# Fitting a nanobody to a Vibrio response regulator

How do you cover a greasy patch that has charges all around it? This site on a Vibrio response regulator offers methionine and leucine side chains, on a helix and a neighbouring strand, bordered by aspartates and lysines. A binder has to bury the nonpolar surface without stranding charged groups away from water.

Our binder is a 121-residue nanobody. Every structure and binding outcome described here comes from computational prediction, not from measurement.

Target sequence: MMKHKILVIDDSMLCLSLIKTLIKESYFYHSVDLTLCDNASIAIDKLSKHTYDIVVTDIVMPEFNGYELITHIKQNYQVPVIAISSGYGERDPALVLEAAKEFGADDTLYKFDLKNDLVNVLSLYIKQAA

Starting nanobody: QVQLVESGGGLVQAGGSLRLSCTASGYIPSRNLRAWYRQAPGKERELVAAIENNGNKEYADSVKGRFTISRDNTKNTVSLQMDSLKPEDTAVYYCNAFEYDSEDFDFLEFWGQGTQVTVSS

Numbering runs sequentially along each chain, without an antibody scheme. At the start, the nanobody's Leu33 in CDR1 and Phe98 and Phe107 in CDR3 gather around the target's Met13. Its Arg31 and Glu109 form salt bridges with the target's Asp38 and Lys24, respectively.

All substitutions are in the nanobody. Each mutant is built on and compared with the template, meaning the best design so far.

## 1. What does E103A do in CDR3?

Result: Predicted affinity is essentially unchanged. Neither Glu103 nor its alanine replacement keeps a steady contact with the target, so removing the carboxylate appears to cost nothing and gain nothing. The starting design remains the template.

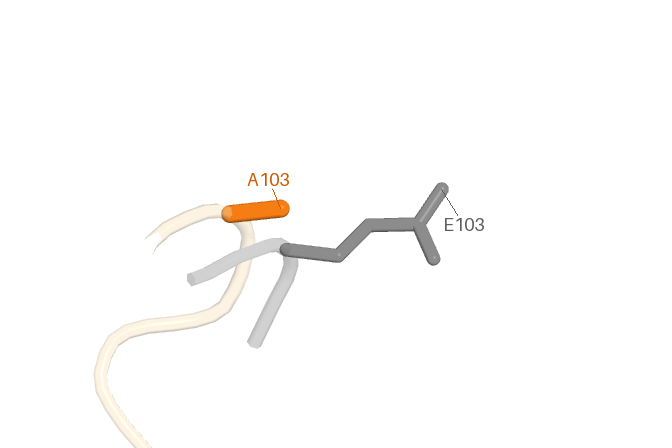
E103A with no target residue near enough to draw; close-ups show old side chains in gray, new ones in orange and target residues in blue. Throughout, dashed lines are the polar contacts of just the one model drawn; only those that persist from model to model count as bonds in the text.

## 2. What happens when D104Q removes a CDR3 charge?

Result: The mutant is predicted to bind about as tightly as the template, which stays. The backbone of Asp104 hydrogen-bonds to the target's Lys46, whereas Gln104 finds no lasting partner. The nanobody's Glu109 also stops leaning against the target's Lys20. Both contacts seem dispensable here.

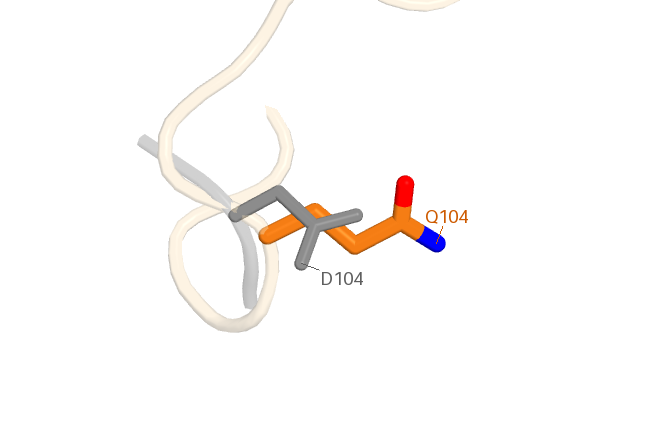
D104Q, with no target residue close enough to show.

## 3. How do the aromatic substitutions L33F/F105Y fare?

Result: Predicted affinity falls, and the mutant cannot be placed reliably on the target. In the template, Leu33 nestles against the target's Met13 and Leu14, while Phe105 only skims Leu36, Cys37, Ile42 and Lys46. A rigid ring might fit poorly where Leu33 sits, but this pair cannot separate the two effects. Neither substitution is kept.

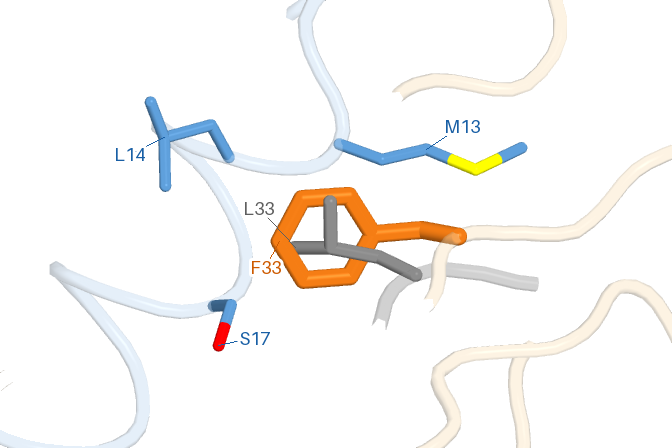
L33F beside the target's Met13, Leu14 and Ser17.

## 4. What about D104N/F105Y, side by side in CDR3?

Result: Predicted affinity holds steady, so the template does too. Asn104 merely brushes the target's Lys46 in place of the backbone hydrogen bond, and Tyr105 grazes Leu36 and Lys46. Since F105Y is tolerated in this pairing, L33F becomes the likelier cause of the previous mutant's decline.

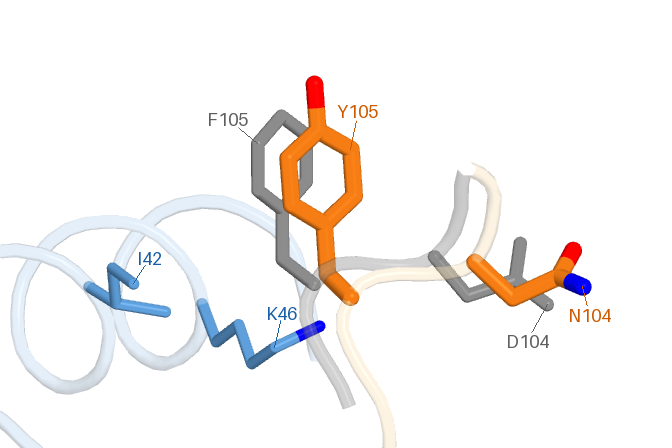
D104N/F105Y near the target's Ile42 and Lys46.

## 5. Can arginine stand in for a CDR3 phenylalanine in F107R?

Result: The mutant is predicted to bind more weakly and is set aside. Phe107 lies across the target's Met13, Leu16, Leu36 and Asp38, but with arginine no dependable binding arrangement emerges. Although Asp38 offers an opposite charge, the rest of that surface is nonpolar, and burying a guanidinium group there is probably costly.

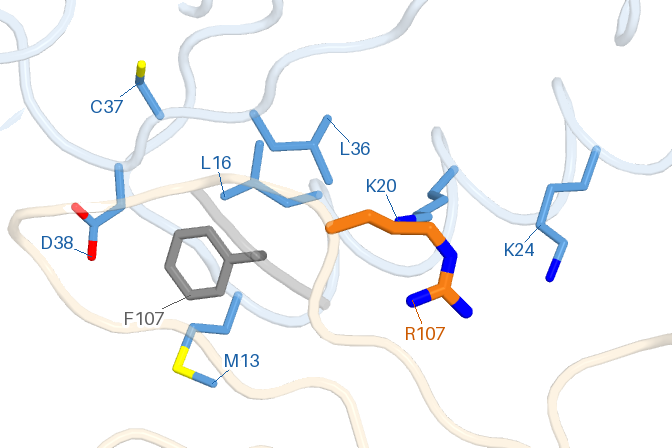
F107R laid onto the template's pose, among the target's Met13, Leu16, Lys20, Lys24, Leu36, Cys37 and Asp38.

## 6. What do the new charges of N56D/F105K bring?

Result: Predicted affinity rises, and this mutant becomes the template. Position 56 in CDR2 has no stable target contact as either asparagine or aspartate. In CDR3, Lys105 settles against the target's Ile42, replacing the glancing contacts of Phe105.

Lysine's hydrocarbon stem can cover a nonpolar side chain while its charged tip stays in water, which may suit this edge of the site. The substitutions arrive together, however, so neither earns the credit alone.

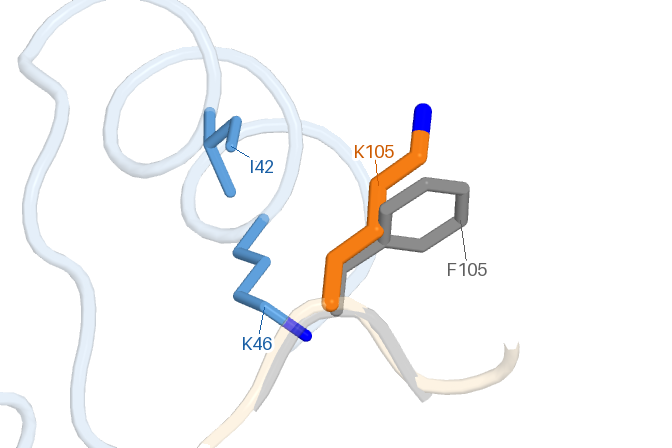
F105K next to the target's Ile42 and Lys46.

## 7. What if F107L trades the ring for a branched side chain?

Result: Predicted affinity falls sharply, and Phe107 stays. Leu107 still reaches the target's Leu16 and Leu36 but lets go of Met13 and Asp38. Elsewhere, the nanobody's Glu52 gains a hydrogen bond to the target's Ser12 and its Tyr100 meets Ile42, while its Leu47, Asp104 and Asp106 lose contacts.

Together with F107R, this suggests that the position needs a broad nonpolar face. Hydrophobicity alone seems insufficient.

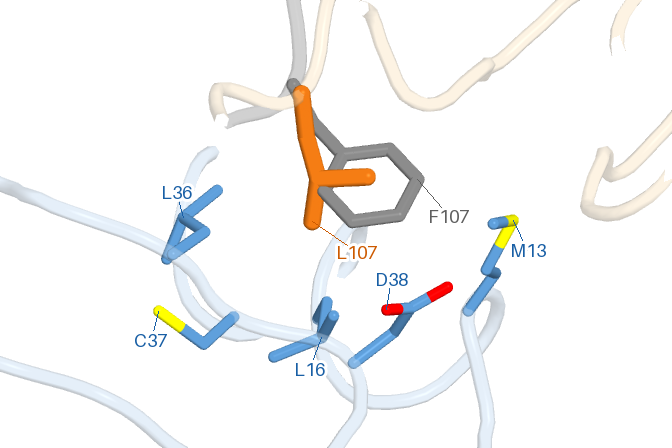
F107L with the target's Met13, Leu16, Leu36, Cys37 and Asp38.

## 8. How does L33Y play out in CDR1?

Result: The mutant is predicted to bind much more weakly, so Leu33 is retained. Tyr33 keeps the target's Met13 and Leu14 and adds Ser17. Around it, the nanobody's framework Leu47 moves from the target's Leu18 to Leu14, and its Glu52 engages Ser12, while its Asp104 and Asp106 lose contacts.

Touching more of the target need not mean fitting it better. As with L33F, the ring may be too bulky for this spot.

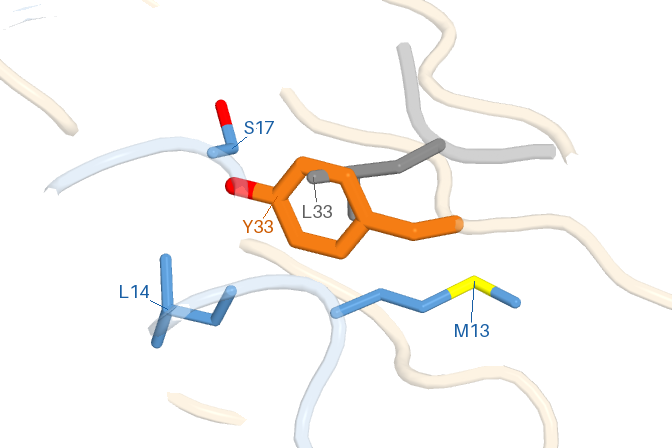
L33Y against the target's Met13, Leu14 and Ser17.

## 9. What follows from F98W/D104S in CDR3?

Result: Predicted affinity drops, and the pair is discarded. Trp98 keeps the contacts Phe98 makes with the target's Met13, Leu16, Ser17 and Leu36, and extends to Lys20. Ser104 lacks the bond to Lys46. The nanobody's Asp106 also loses its hold on the target strand at Thr35 and Leu36, while its Glu52 gains contacts with Met13 and Leu14.

Earlier changes at position 104 made little difference, so the larger ring is the stronger suspect, though it is not tested alone.

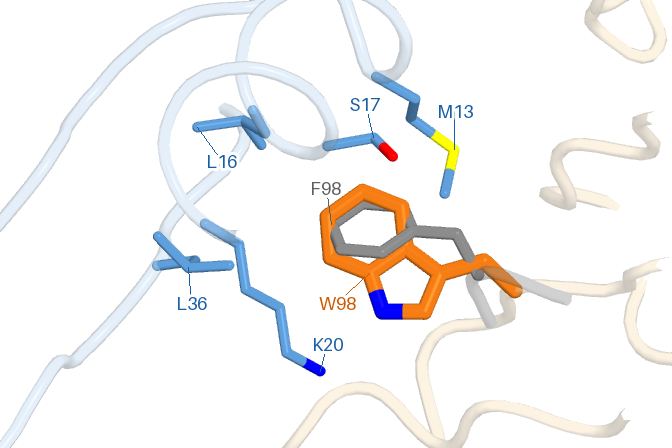
F98W amid the target's Met13, Leu16, Ser17, Lys20 and Leu36.

## 10. What does N32F do at the fringe of the patch?

Result: The prediction is for weaker binding, and Asn32 stays. Like the asparagine, this CDR1 phenylalanine makes only faint contact with the target's Met13, so it seems to bury little extra surface. The nanobody shifts, and its Glu52 gains hydrogen bonds to the target's Ser12, Met13 and Leu14, while its Leu47, Asp104 and Asp106 lose contacts. These exchanges do not clearly explain the decline.

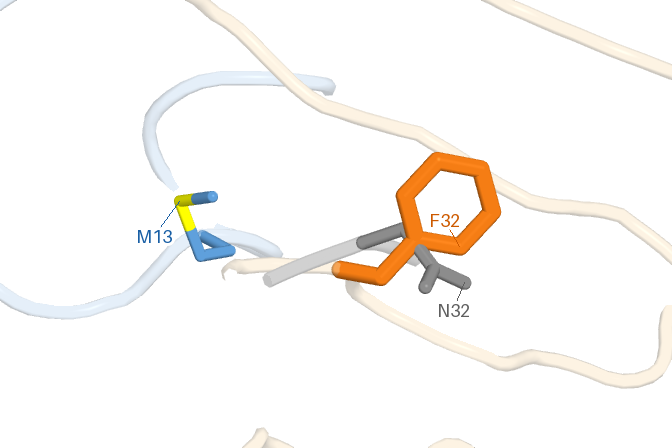
N32F near the target's Met13.

## 11. What happens when K105Y puts a ring at position 105?

Result: Predicted affinity falls, so Lys105 remains. Both side chains rest on the target's Ile42, and the only contact lost is between the nanobody's Asp106 and the target's Thr35. Lysine's flexibility, or its charge near the target's acidic residues, may be what helps. This supports a role for Lys105 in the sixth mutant's gain without settling what Asp56 contributes.

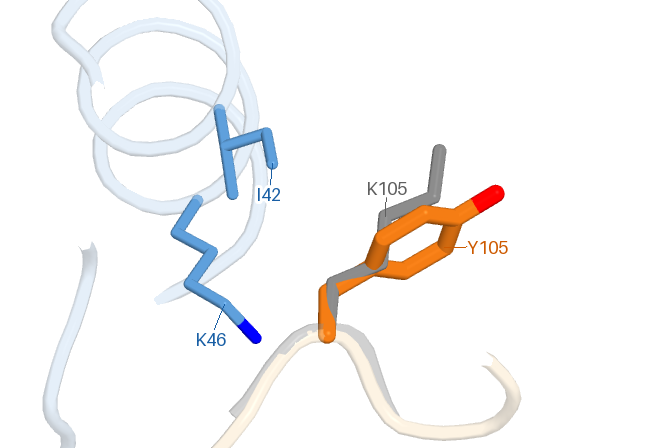
K105Y beside the target's Ile42 and Lys46.

## 12. How does E52L/N96Q affect CDR2 and CDR3?

Result: Predicted affinity plunges, no convincing complex forms, and the template stands. In the template, Glu52 lies against the target's Met13, and Asn96 just reaches Ser17. Leucine looks a natural partner for methionine, but its side chain cannot make the hydrogen bonds glutamate forms in several other mutants. The longer Gln96 could also crowd the interface, and either change might be responsible.

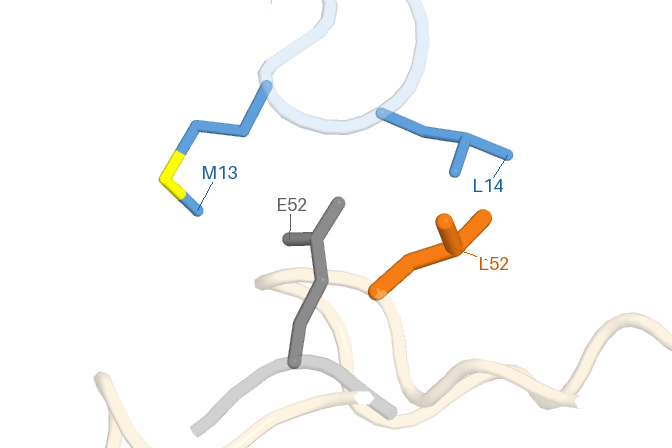
E52L laid onto the template's pose, by the target's Met13 and Leu14.

## 13. What comes of N32R/F107I, in CDR1 and CDR3?

Result: Far weaker binding is predicted, with no trustworthy placement, and both substitutions are dropped. Asn32 only grazes the target's Met13, whereas Phe107 spans Met13, Leu16, Leu36 and Asp38. Losing that ring again is a plausible cause, given F107L, although Arg32 may contribute.

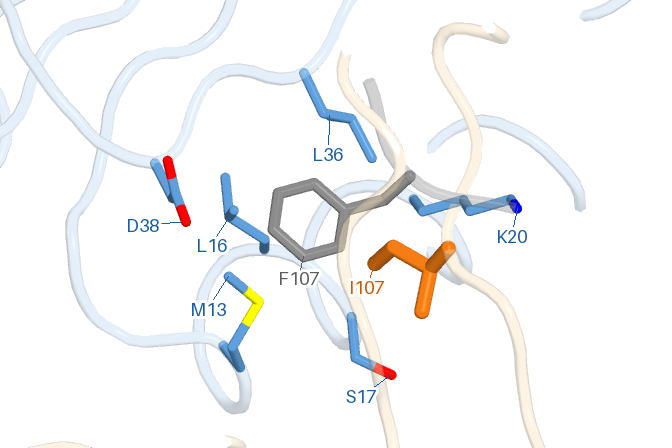
F107I with the target's Met13, Leu16, Ser17, Lys20, Leu36 and Asp38.

## 14. What does a proline do to CDR3 in Y100P?

Result: The mutant is predicted to bind more tightly and takes over as the template. Tyr100 hardly reaches the target's Ile42, but Pro100 sits against Met13 and Asp38 in a shifted pose. The nanobody's Phe98 adds the target's Lys20, its Glu52 hydrogen-bonds to the Met13 backbone, and its Asp101 replaces Asp106 against Thr35.

Proline restricts the backbone and offers a compact nonpolar ring, so it may both shape the loop and fill space. The nanobody's Leu47, Asp104 and Asp106 lose the same contacts as in several earlier mutants, so those losses alone probably do not explain the earlier declines.

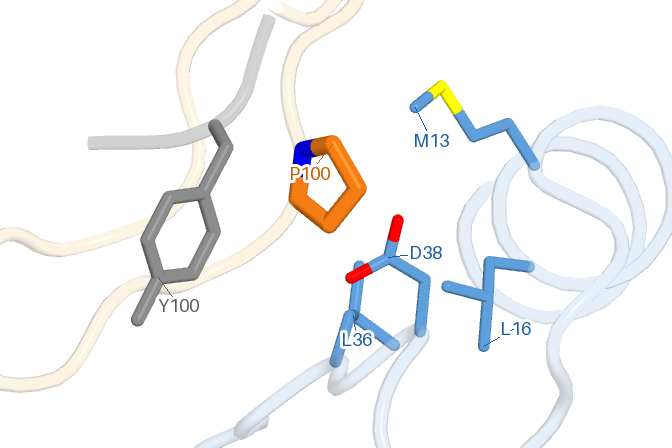
Y100P with the old binder laid onto the new pose, showing the target's Met13, Leu16, Leu36 and Asp38.

## 15. What do a charge reversal and a smaller side chain do in R31E/F98V?

Result: Predicted affinity falls steeply, and the template is unchanged. In CDR1, Glu31 cannot reproduce Arg31's salt bridge with the target's Asp38. Val98 only brushes the target's Met13 and Ser17, giving up Leu16, Lys20 and Leu36. The pose moves, and the nanobody's Lys105 pairs with the target's Asp33 but also approaches its like-charged Lys5.

Both the lost charge pairing and the lost nonpolar coverage could hurt, and their shares are unknown.

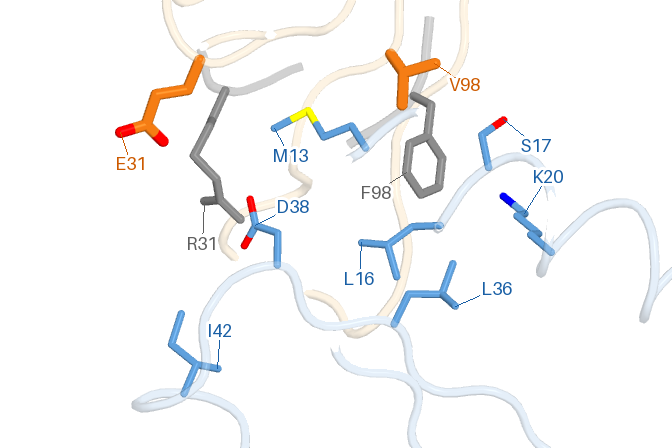
R31E/F98V with the target's Met13, Leu16, Ser17, Lys20, Leu36, Asp38 and Ile42.

## 16. How does CDR3 respond to S102F/E103D?

Result: The mutant is predicted to bind more weakly and is not adopted. In the template, the Ser102 backbone hydrogen-bonds to the target's Lys46, and Glu103 sits near the like-charged Asp45. Neither replacement stays in contact with the target. That may relieve some repulsion, but the nanobody's Asp101 also loses its contacts with the target's Thr35 and Leu36, including a hydrogen bond. A loosened grip on the strand is a plausible explanation.

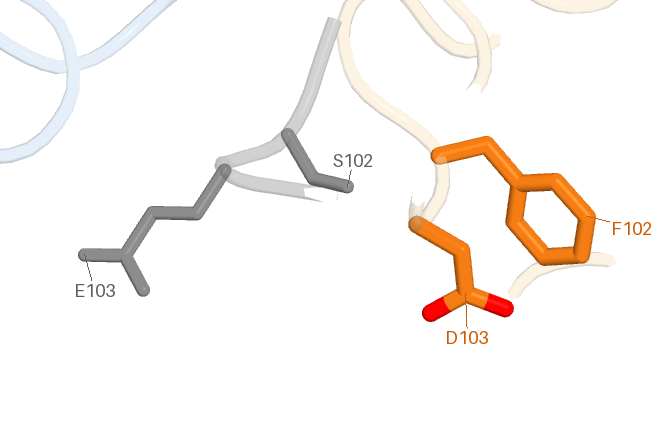
S102F/E103D with the old binder laid onto the new pose and no target residue near enough to draw.

## What this target wants

The best design is the fourteenth mutant, which carries N56D/Y100P/F105K. It is predicted to bind far more tightly than the starting nanobody, with a confidently modelled interface.

Final nanobody: QVQLVESGGGLVQAGGSLRLSCTASGYIPSRNLRAWYRQAPGKERELVAAIENNGDKEYADSVKGRFTISRDNTKNTVSLQMDSLKPEDTAVYYCNAFEPDSEDKDFLEFWGQGTQVTVSS

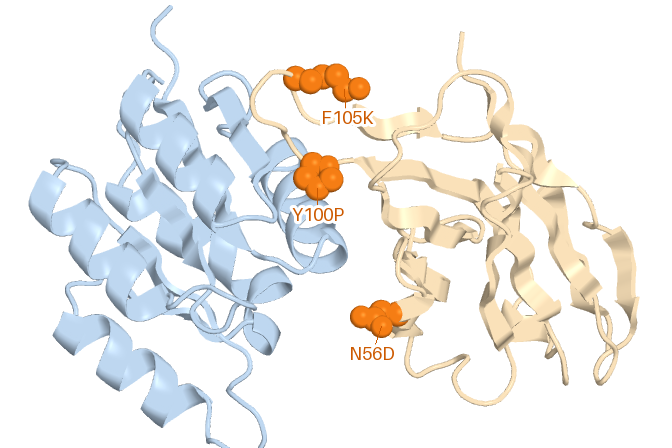
The final complex, with the target in pale blue, the nanobody in pale orange and side chains that differ from the start as orange spheres.

The predictions favor closely fitted nonpolar side chains over the target's Met13, Leu14, Leu16 and Leu36. On the nanobody, that means leucine at 33, phenylalanine at 98 and a compact proline at 100. They also favor phenylalanine at 107, which ends up against the target's Lys20 and Leu36, although its replacements were all tried before Y100P.

Around that core, the favored design supplies polar partners. Its Arg31 and Glu109 pair with the target's Asp38 and Lys20, its Glu52 and Asp101 hydrogen-bond to the backbone at Met13 and Leu36, and its Ser102 backbone meets Lys46. Several of these roles are inferred from the structure without a separate test. At nanobody position 105, lysine is preferred to tyrosine.

The predictions argue against aromatic rings at nanobody positions 32 and 33, smaller or charged side chains at 107, and probably resizing Phe98 or loosening Asp101 from the strand. They reward side chains that match the space available, and an added contact is no guarantee of that.